# Antibody replacements against a BolA family transcriptional regulator

The target, a BolA family transcriptional regulator from Hahellaceae: MNLNQLKARQDELQHINIITNEGDIYLVEAAFADHTELLVNDNGSPRTYAGVYHVKESLESLRIPAYKLVFDSPYEEI

The starting antibody Fv, with heavy and light chains each numbered sequentially: VH: QVQLVQSGSEVKKPGASVTVSCKASGYTFTRFAIHWVRQAPGQGLEWIGWIDPDDGKTNYGQKFEDRVSMTRETSISTAYMELRSLRSDDTAVYYCLTILGINLLMIPYWGQGTLVTVSS VL: DIQMTQSPSTLSASVGDRVTITCRASQTVYFFLAWYQQKPGKAPNILIYKAKSLKNGVPARFSGGGSGTEFTLTISGLQPDDFATYYCQQLFDTPFTFGQGTKVEIK

Modelled complex:
Amino acid sequence: MNLNQLKARQDELQHINIITNEGDIYLVEAAFADHTELLVNDNGSPRTYAGVYHVKESLESLRIPAYKLVFDSPYEEI
Amino acid sequence: QVQLVQSGSEVKKPGASVTVSCKASGYTFTRFAIHWVRQAPGQGLEWIGWIDPDDGKTNYGQKFEDRVSMTRETSISTAYMELRSLRSDDTAVYYCLTILGINLLMIPYWGQGTLVTVSS
Amino acid sequence: DIQMTQSPSTLSASVGDRVTITCRASQTVYFFLAWYQQKPGKAPNILIYKAKSLKNGVPARFSGGGSGTEFTLTISGLQPDDFATYYCQQLFDTPFTFGQGTKVEIK
């Protein structure tokens, strides 16, 4: 979903996942009751951020219940 | 179940136009871009362009900018691609696809393809 | 545009072989890479999302590797059903470009 669609659905939102692999880019997932949706640009490409601060700044006008920082792991948490 | 259903195959003469339709179901049509791709016989996959079904904004590959038009009808969840001034090297299978970002995945869903044959 | 370069273009192999296909991007696509299998007259079938994540129902002999600019698809113990053409596609920035394809043929 893009930012406008997230705004329209923010009352269904359970939390935001902020996802990074090596700390060079950050991705955003909107978590709903039964699935998550990646935040994308209007063209469908992933929306990327330089850091957690930039994500929170981008979403500051929304009512975000919680943020979770997630590191991409192939099979288990460390 | 996400599904993209395309219009049937077409035979055209050089200089004609063709329009391929792509009807979406199983997801909210306006939330995800529709991309168009083609494959000439025995060749690889070539990206043509995309449309945002929400506002109708388009972006076309430079090769196609002068000859392609992409539109949609949101009330019937259908995207359209028109290719004008057809040449024999436009003979290909044309695909629509959409890409859903669900559960940390970018998940592509493909239409079944539409064969367009351009011959004298 | 992000150029995707696939190698080899054609690969001859026998049942039971281990084969590796390489895909290189002209700039980083991070982990936004998909692998497809295509058989004649059919649309491409997704095998791998996110460079390494196997689609449910795809046999475990398929595996993806790499990130950034260099990616691999490996088939460990090639089966008769695996003789097909394979494509990579980057999903990081539009246009979502494809590799040229690798045809895996029976020796």

Every structure and binding effect here is a computed prediction, not a measurement.

## Heavy R31Q; light F32W, F92L, T94I

These replacements modify the starting design, and its predicted affinity falls sharply. Originally, heavy R31 in CDR-H1 lies against target Q5 and R9, light F32 in CDR-L1 covers target L27 and P46, and light F92 and T94 in CDR-L3 meet target T48 and N43. Isoleucine cannot make T94's side-chain hydrogen bond, but the variant has no reliable pose to show which change matters.

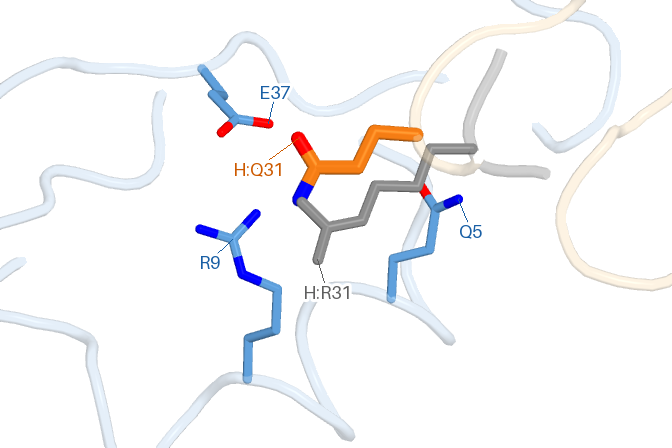
Heavy R31Q near target Q5, R9 and E37, with the old side chain gray, the new one orange and target residues blue. Dashes in these pictures mark polar contacts in a single prediction; the description keeps to bonds found in a majority of the models.

## Heavy I102L; light K50N, F96Q

Following these replacements, the modelled complex shows badly impaired binding. Light K50N in CDR-L2 removes the charge that pairs with target D72, and light F96Q removes a ring resting on target S45. Heavy I102 in CDR-H3 only grazes the target to begin with. Either light-chain loss could be costly, though the variant cannot be placed with confidence.

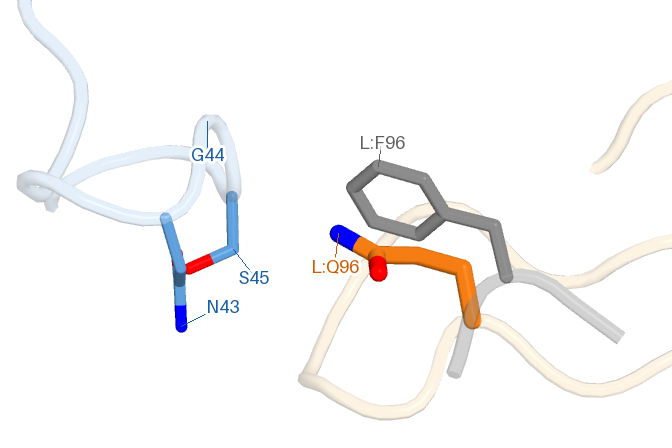
Light F96Q beside target N43, G44 and S45.

## Heavy N103Q; light F32V, D93K, F96L

The predicted effect on target engagement is a large reduction. Heavy N103 hydrogen-bonds to target T36, a strand residue, through both backbone and side chain, and the longer glutamine may not fit that geometry. Light F32 and F96 also lose their rings, while marginal light D93 reverses its charge. No dependable pose emerges, so these explanations remain guesses.

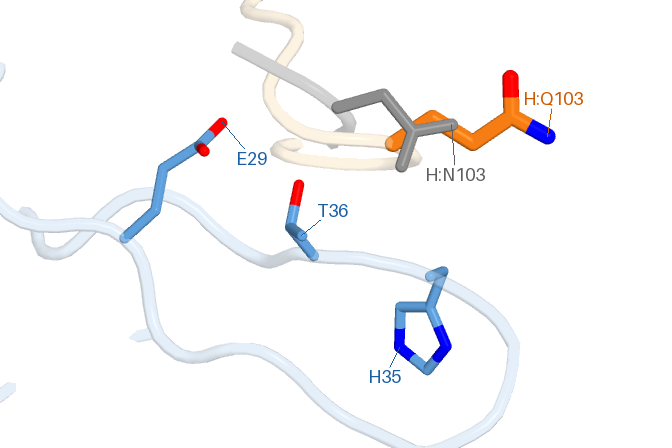
Heavy N103Q, laid onto the earlier design's pose, with target E29, H35 and T36.

## Heavy G101Y, L104H; light Y30N, T94V

This variant is predicted to bind more strongly than the running best. In CDR-H3, heavy Y101 keeps glycine's backbone hydrogen bond with target L38, while its ring packs on L38 and V40 and its hydroxyl reaches the backbone of target G44. Heavy H104 gives up leucine's contact with target I19 but offers a polar side chain to target E29.

Light N30 still touches target I25, and light V94 stays against target N43 without threonine's hydrogen bond. The added CDR-H3 contacts plausibly help, although no replacement is isolated. All four carry forward.

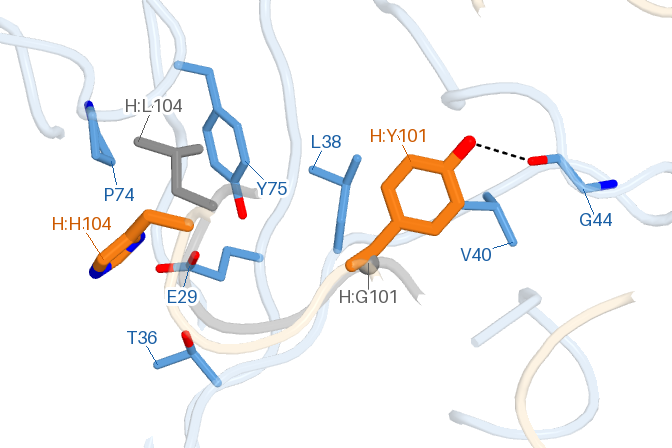
Heavy L104H and G101Y among target E29, T36, L38, V40 and G44.

## Heavy Y101G, N103H; light N30Q, D93F

These replacements leave the binder's modelled hold far looser than the running best's. Heavy G101 retains only the backbone bond to target L38, and heavy H103 preserves just part of the network with target T36. Light Q30 still meets target I25, and light F93 hardly reaches target S45. The weakened CDR-H3 contacts are the likeliest cause.

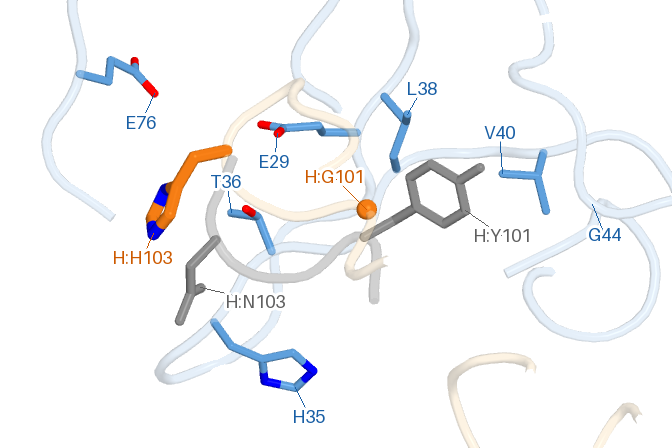
Heavy Y101G and N103H with target H35, T36, L38, V40 and G44.

## Heavy R31W, I102Y; light F92W, F96H

With these replacements introduced, predicted affinity drops steeply. In the running best, heavy R31 forms a salt bridge with target E37, which tryptophan cannot do. Larger rings replace heavy I102 at target H35 and light F92 at target T48, and a more polar ring replaces light F96. Crowding is possible, but there is no trustworthy pose to confirm it.

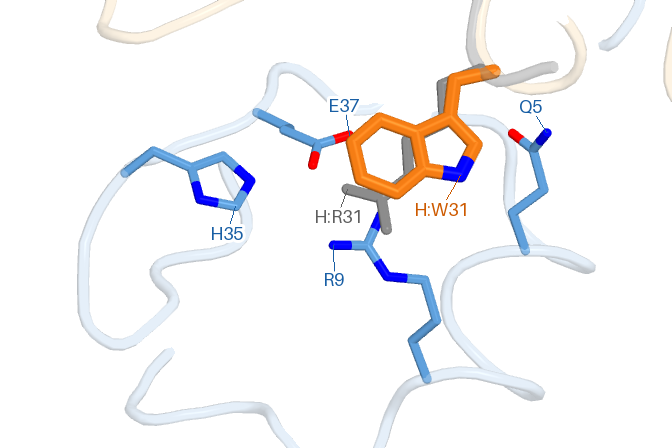
Heavy R31W near target Q5, R9, H35 and E37.

## Heavy T30E, H35Q, Y101N; light F92L

These changes send the binder's predicted affinity far below the running best's. Heavy N101 still bonds to and packs on target L38 but no longer reaches V40 or G44. Light L92 only brushes target T48, where phenylalanine packs. The two CDR-H1 replacements affect marginal contacts, so the lost packing may matter more.

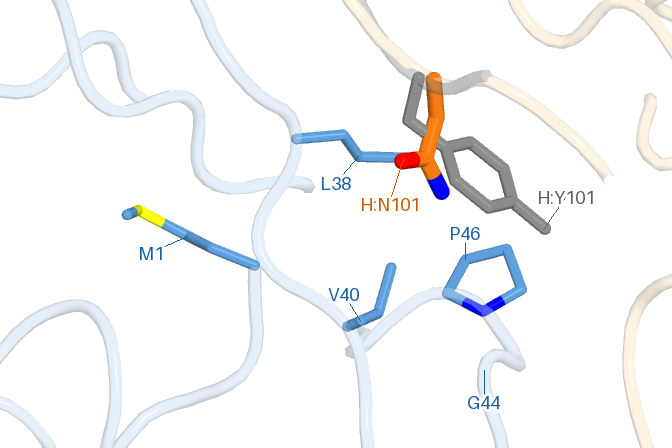
Heavy Y101N beside target L38, V40 and G44.

## Heavy D52E, K57R; light L91K, F92A

Following these replacements, the complex shows impaired binding in the prediction. In CDR-H2, heavy E52 gains a hydrogen bond to target Q5, while heavy R57 trades lysine's salt bridge with target D42 for a bond to its backbone. Light A92 is too short to pack on target T48, and light K91 puts a charge near nonpolar target P46. These costs apparently outweigh the new bonds.

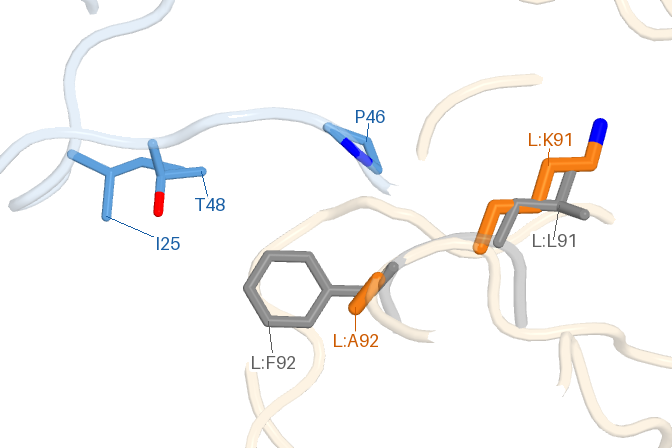
Light F92A and L91K near target I25, P46 and T48.

## Heavy F32T, D52E, L105T; light F92Y

The computed effect is much weaker engagement than the running best achieves. Light Y92 still packs on target T48, and none of the new heavy side chains touches the target steadily. Yet the pose shifts: heavy Y101 loses its backbone bond with target L38 and meets E29 instead, and heavy I102 and N103 leave target H35. Residues away from the contact surface may help shape the loops.

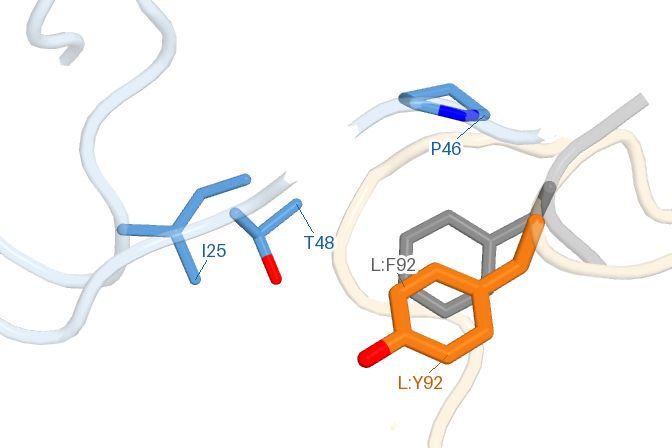
Light F92Y near target I25, P46 and T48.

## Heavy Y101F, H104G; light N30Y, V94L

This variant is expected to bind about as strongly as the running best, which stays in place. Heavy F101 loses the bond to target G44 but keeps the L38 backbone bond and packs on target L38 and P46. Heavy G104 gives up the bond to target E29. Light Y30 and L94 keep their partners, target I25 and N43. Neither lost bond seems essential in this combination.

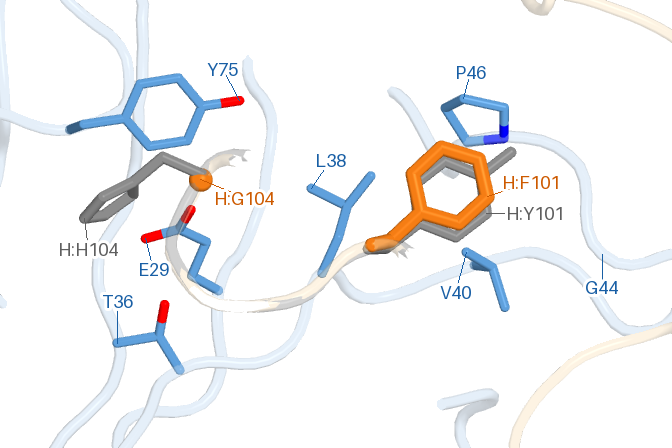
Heavy Y101F and H104G with target E29, L38, V40, G44 and P46.

## Heavy D52N, D54E; light F96W

These replacements leave the predicted hold tighter, and all three carry forward. Heavy N52 still only skims target N2 and D42, but it removes a negative charge near that aspartate. The longer heavy E54 hydrogen-bonds to target N2 and packs on Q5, where D54 made a hydrogen bond. Light W96 packs on target G44 rather than S45, and a broad ring may suit the exposed backbone of a glycine. Their separate contributions are unknown.

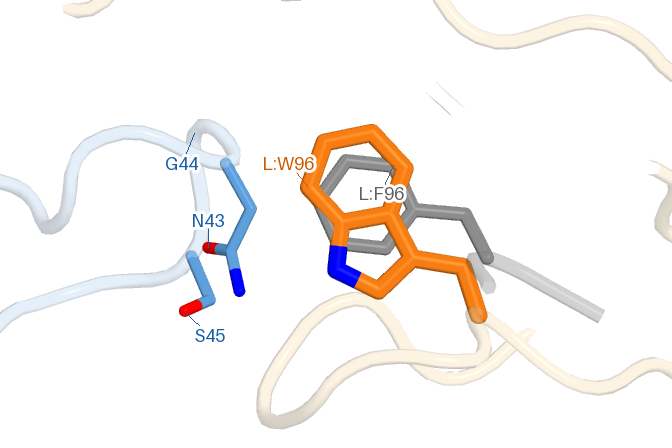
Light F96W beside target N43, G44 and S45.

## Heavy R31S; light F31K, S53N, L91M

With these replacements in place, modelled affinity falls a long way. Heavy S31 loses the salt bridge to target E37. Light K31 abandons phenylalanine's packing on target N21 and L27 and only approaches D72, while neighboring light F32 loses target L38. Light N53 and M91 add no firm contact, so nothing visibly offsets the losses.

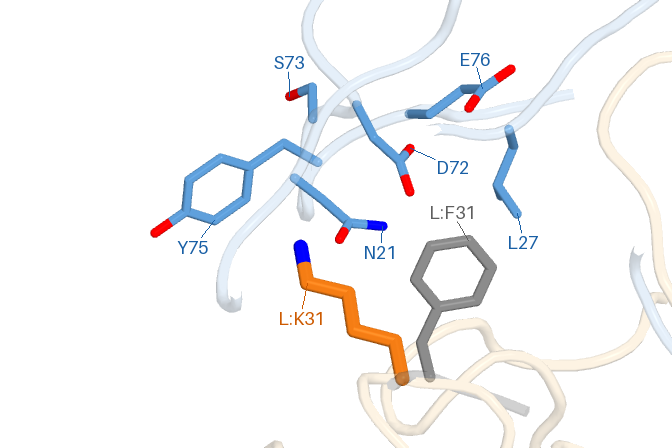
Light F31K near target N21, L27 and D72.

## Heavy R31S, Y101L; light F32I, S53G

This set greatly lowers the binder's predicted affinity. Heavy S31 again lacks the bridge to target E37, and heavy L101 keeps target L38 and V40 but loses G44. Light I32 touches only target P46, whereas phenylalanine spans L27, L38 and P46. Thinner cover of that hydrophobic patch may contribute, and new contacts with target E76 and I78 do not compensate.

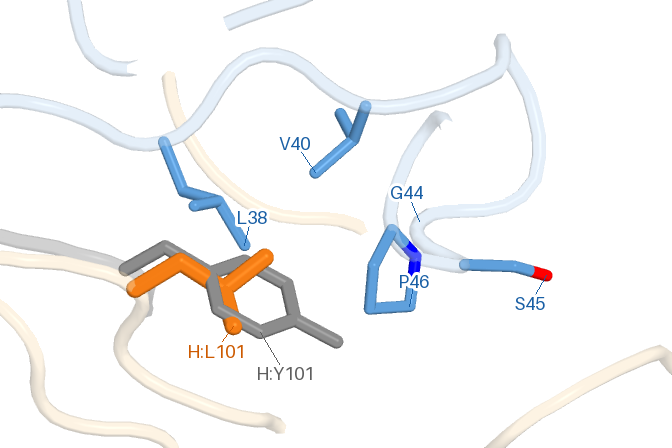
Heavy Y101L with target L38, V40, G44 and P46.

## Heavy R31S, I102R; light F31K, K52T

Following these replacements, predicted binding is essentially unchanged, and the running best stands. Heavy R102 packs on target H35 as isoleucine does, and light T52 stays clear of the target. Heavy S31 and light K31 again shed their predecessors' contacts, and heavy Y101 even loses its backbone bond with target L38. The contacts do not explain this tolerance, but heavy R31S and light F31K evidently need not be costly.

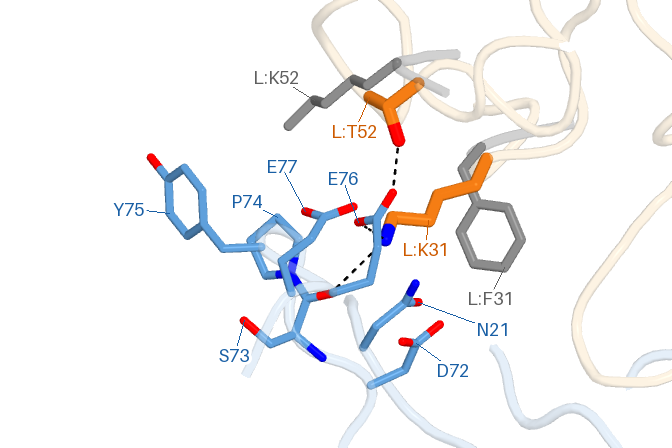
Light F31K and K52T near target N21, D72 and P74.

## Heavy L100I, Y101D, H104L; light V94T

Predicted engagement here is comparable to the running best's, and nothing carries forward. Heavy D101 keeps the backbone bond and packing with target L38, heavy L104 moves from target E29 to L38 and S73, and heavy I100 makes no steady contact. Light T94 restores the hydrogen bond to target N43. Fresh CDR-H3 packing on target L38, Y75 and E76 may make up for the missing tyrosine.

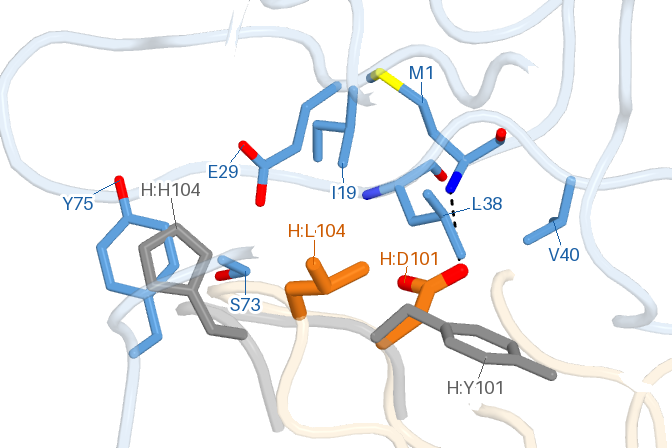
Heavy Y101D and H104L with target E29, L38, V40 and S73.

## Heavy N52G, I102V, H104Y; light V94T

This variant is computed to bind about as strongly as the running best, so it is not kept. Heavy Y104 exchanges target E29 for packing on I19 and a hydrogen bond to D72. Heavy V102 holds target H35, heavy G52 remains marginal, and light T94 bonds to target N43. Heavy E54 now lies near the like charge of target D42, possibly offsetting any gain.

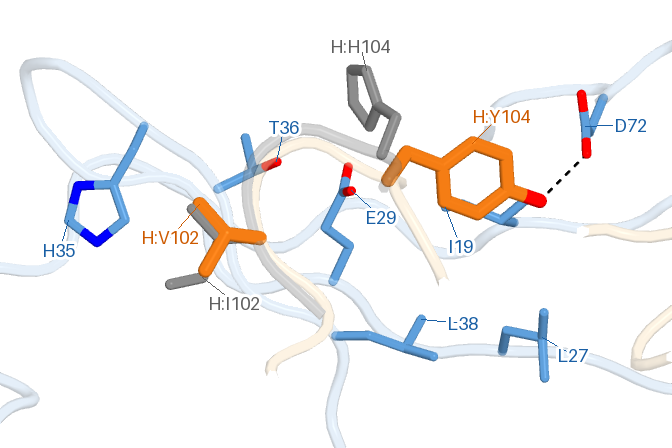
Heavy H104Y and I102V with target I19, E29, H35 and D72.

## Heavy F32Y, D55S; light F31K, L91F

These replacements leave the modelled hold tighter than the running best's, and all are kept. Heavy Y32 hydrogen-bonds to target E37, where phenylalanine had no steady contact. Heavy S55 removes a negative charge near target D42, and heavy N52 now bonds to that residue's backbone, though heavy K57 loses its salt bridge there.

Light K31 trades packing on target N21 and L27 for a salt bridge with D72, which it did not form in earlier variants. Light F91 only grazes target S45 and P46. Better matching to the target's acidic residues is a plausible reason for the gain.

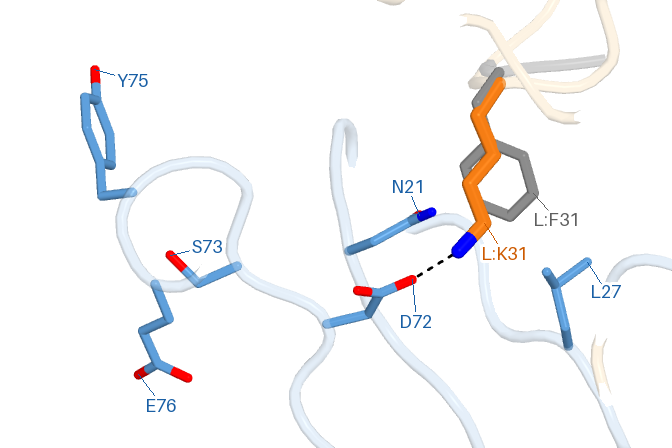
Light F31K near target N21, L27 and D72.

## What the predictions favor

That last variant is the overall best, with a confidently modelled interface and far better predicted binding than the start: VH: QVQLVQSGSEVKKPGASVTVSCKASGYTFTRYAIHWVRQAPGQGLEWIGWINPESGKTNYGQKFEDRVSMTRETSISTAYMELRSLRSDDTAVYYCLTILYINHLMIPYWGQGTLVTVSS VL: DIQMTQSPSTLSASVGDRVTITCRASQTVNKFLAWYQQKPGKAPNILIYKAKSLKNGVPARFSGGGSGTEFTLTISGLQPDDFATYYCQQFFDVPWTFGQGTKVEIK

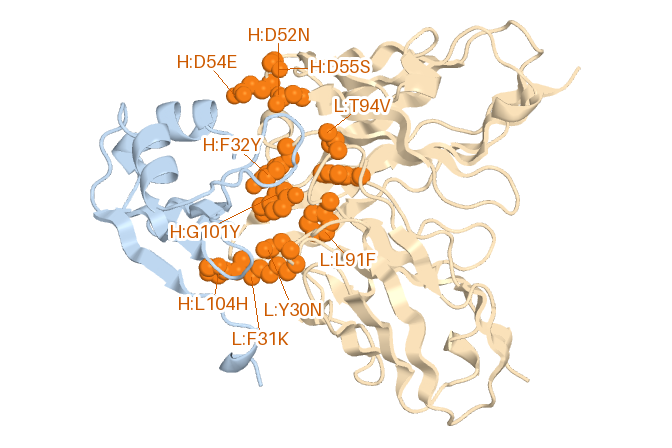
The final complex, with the target pale blue, the binder pale orange and side chains that differ from the start as orange spheres.

The predictions favor a CDR-H3 that pairs its backbone with the target strand at T36 and L38. Asparagine suits heavy 103, where both alternatives appear in much poorer variants. Tyrosine at heavy 101 reaches target L38, V40 and G44, although phenylalanine and aspartate are tolerated in some combinations. Heavy 104 is permissive, as is light 94.

On the light chain, they favor phenylalanine at 32 over target L27, L38 and P46, phenylalanine at 92 against target P46 and T48, and tryptophan at 96 against target G44 and S45. Every variant that alters light F32 or F92, or puts something smaller than phenylalanine at light 96, fares worse, though always alongside other replacements.

Around this core, the target's acidic residues appear to prefer hydrogen-bond donors and positive charges: heavy R31 and Y32 at E37, and light K31 at D72. Near target D42, the predictions favor neutral polar side chains at heavy 52 and 55. They argue against placing acids there, and against disturbing heavy N103 or the light chain's aromatic packing.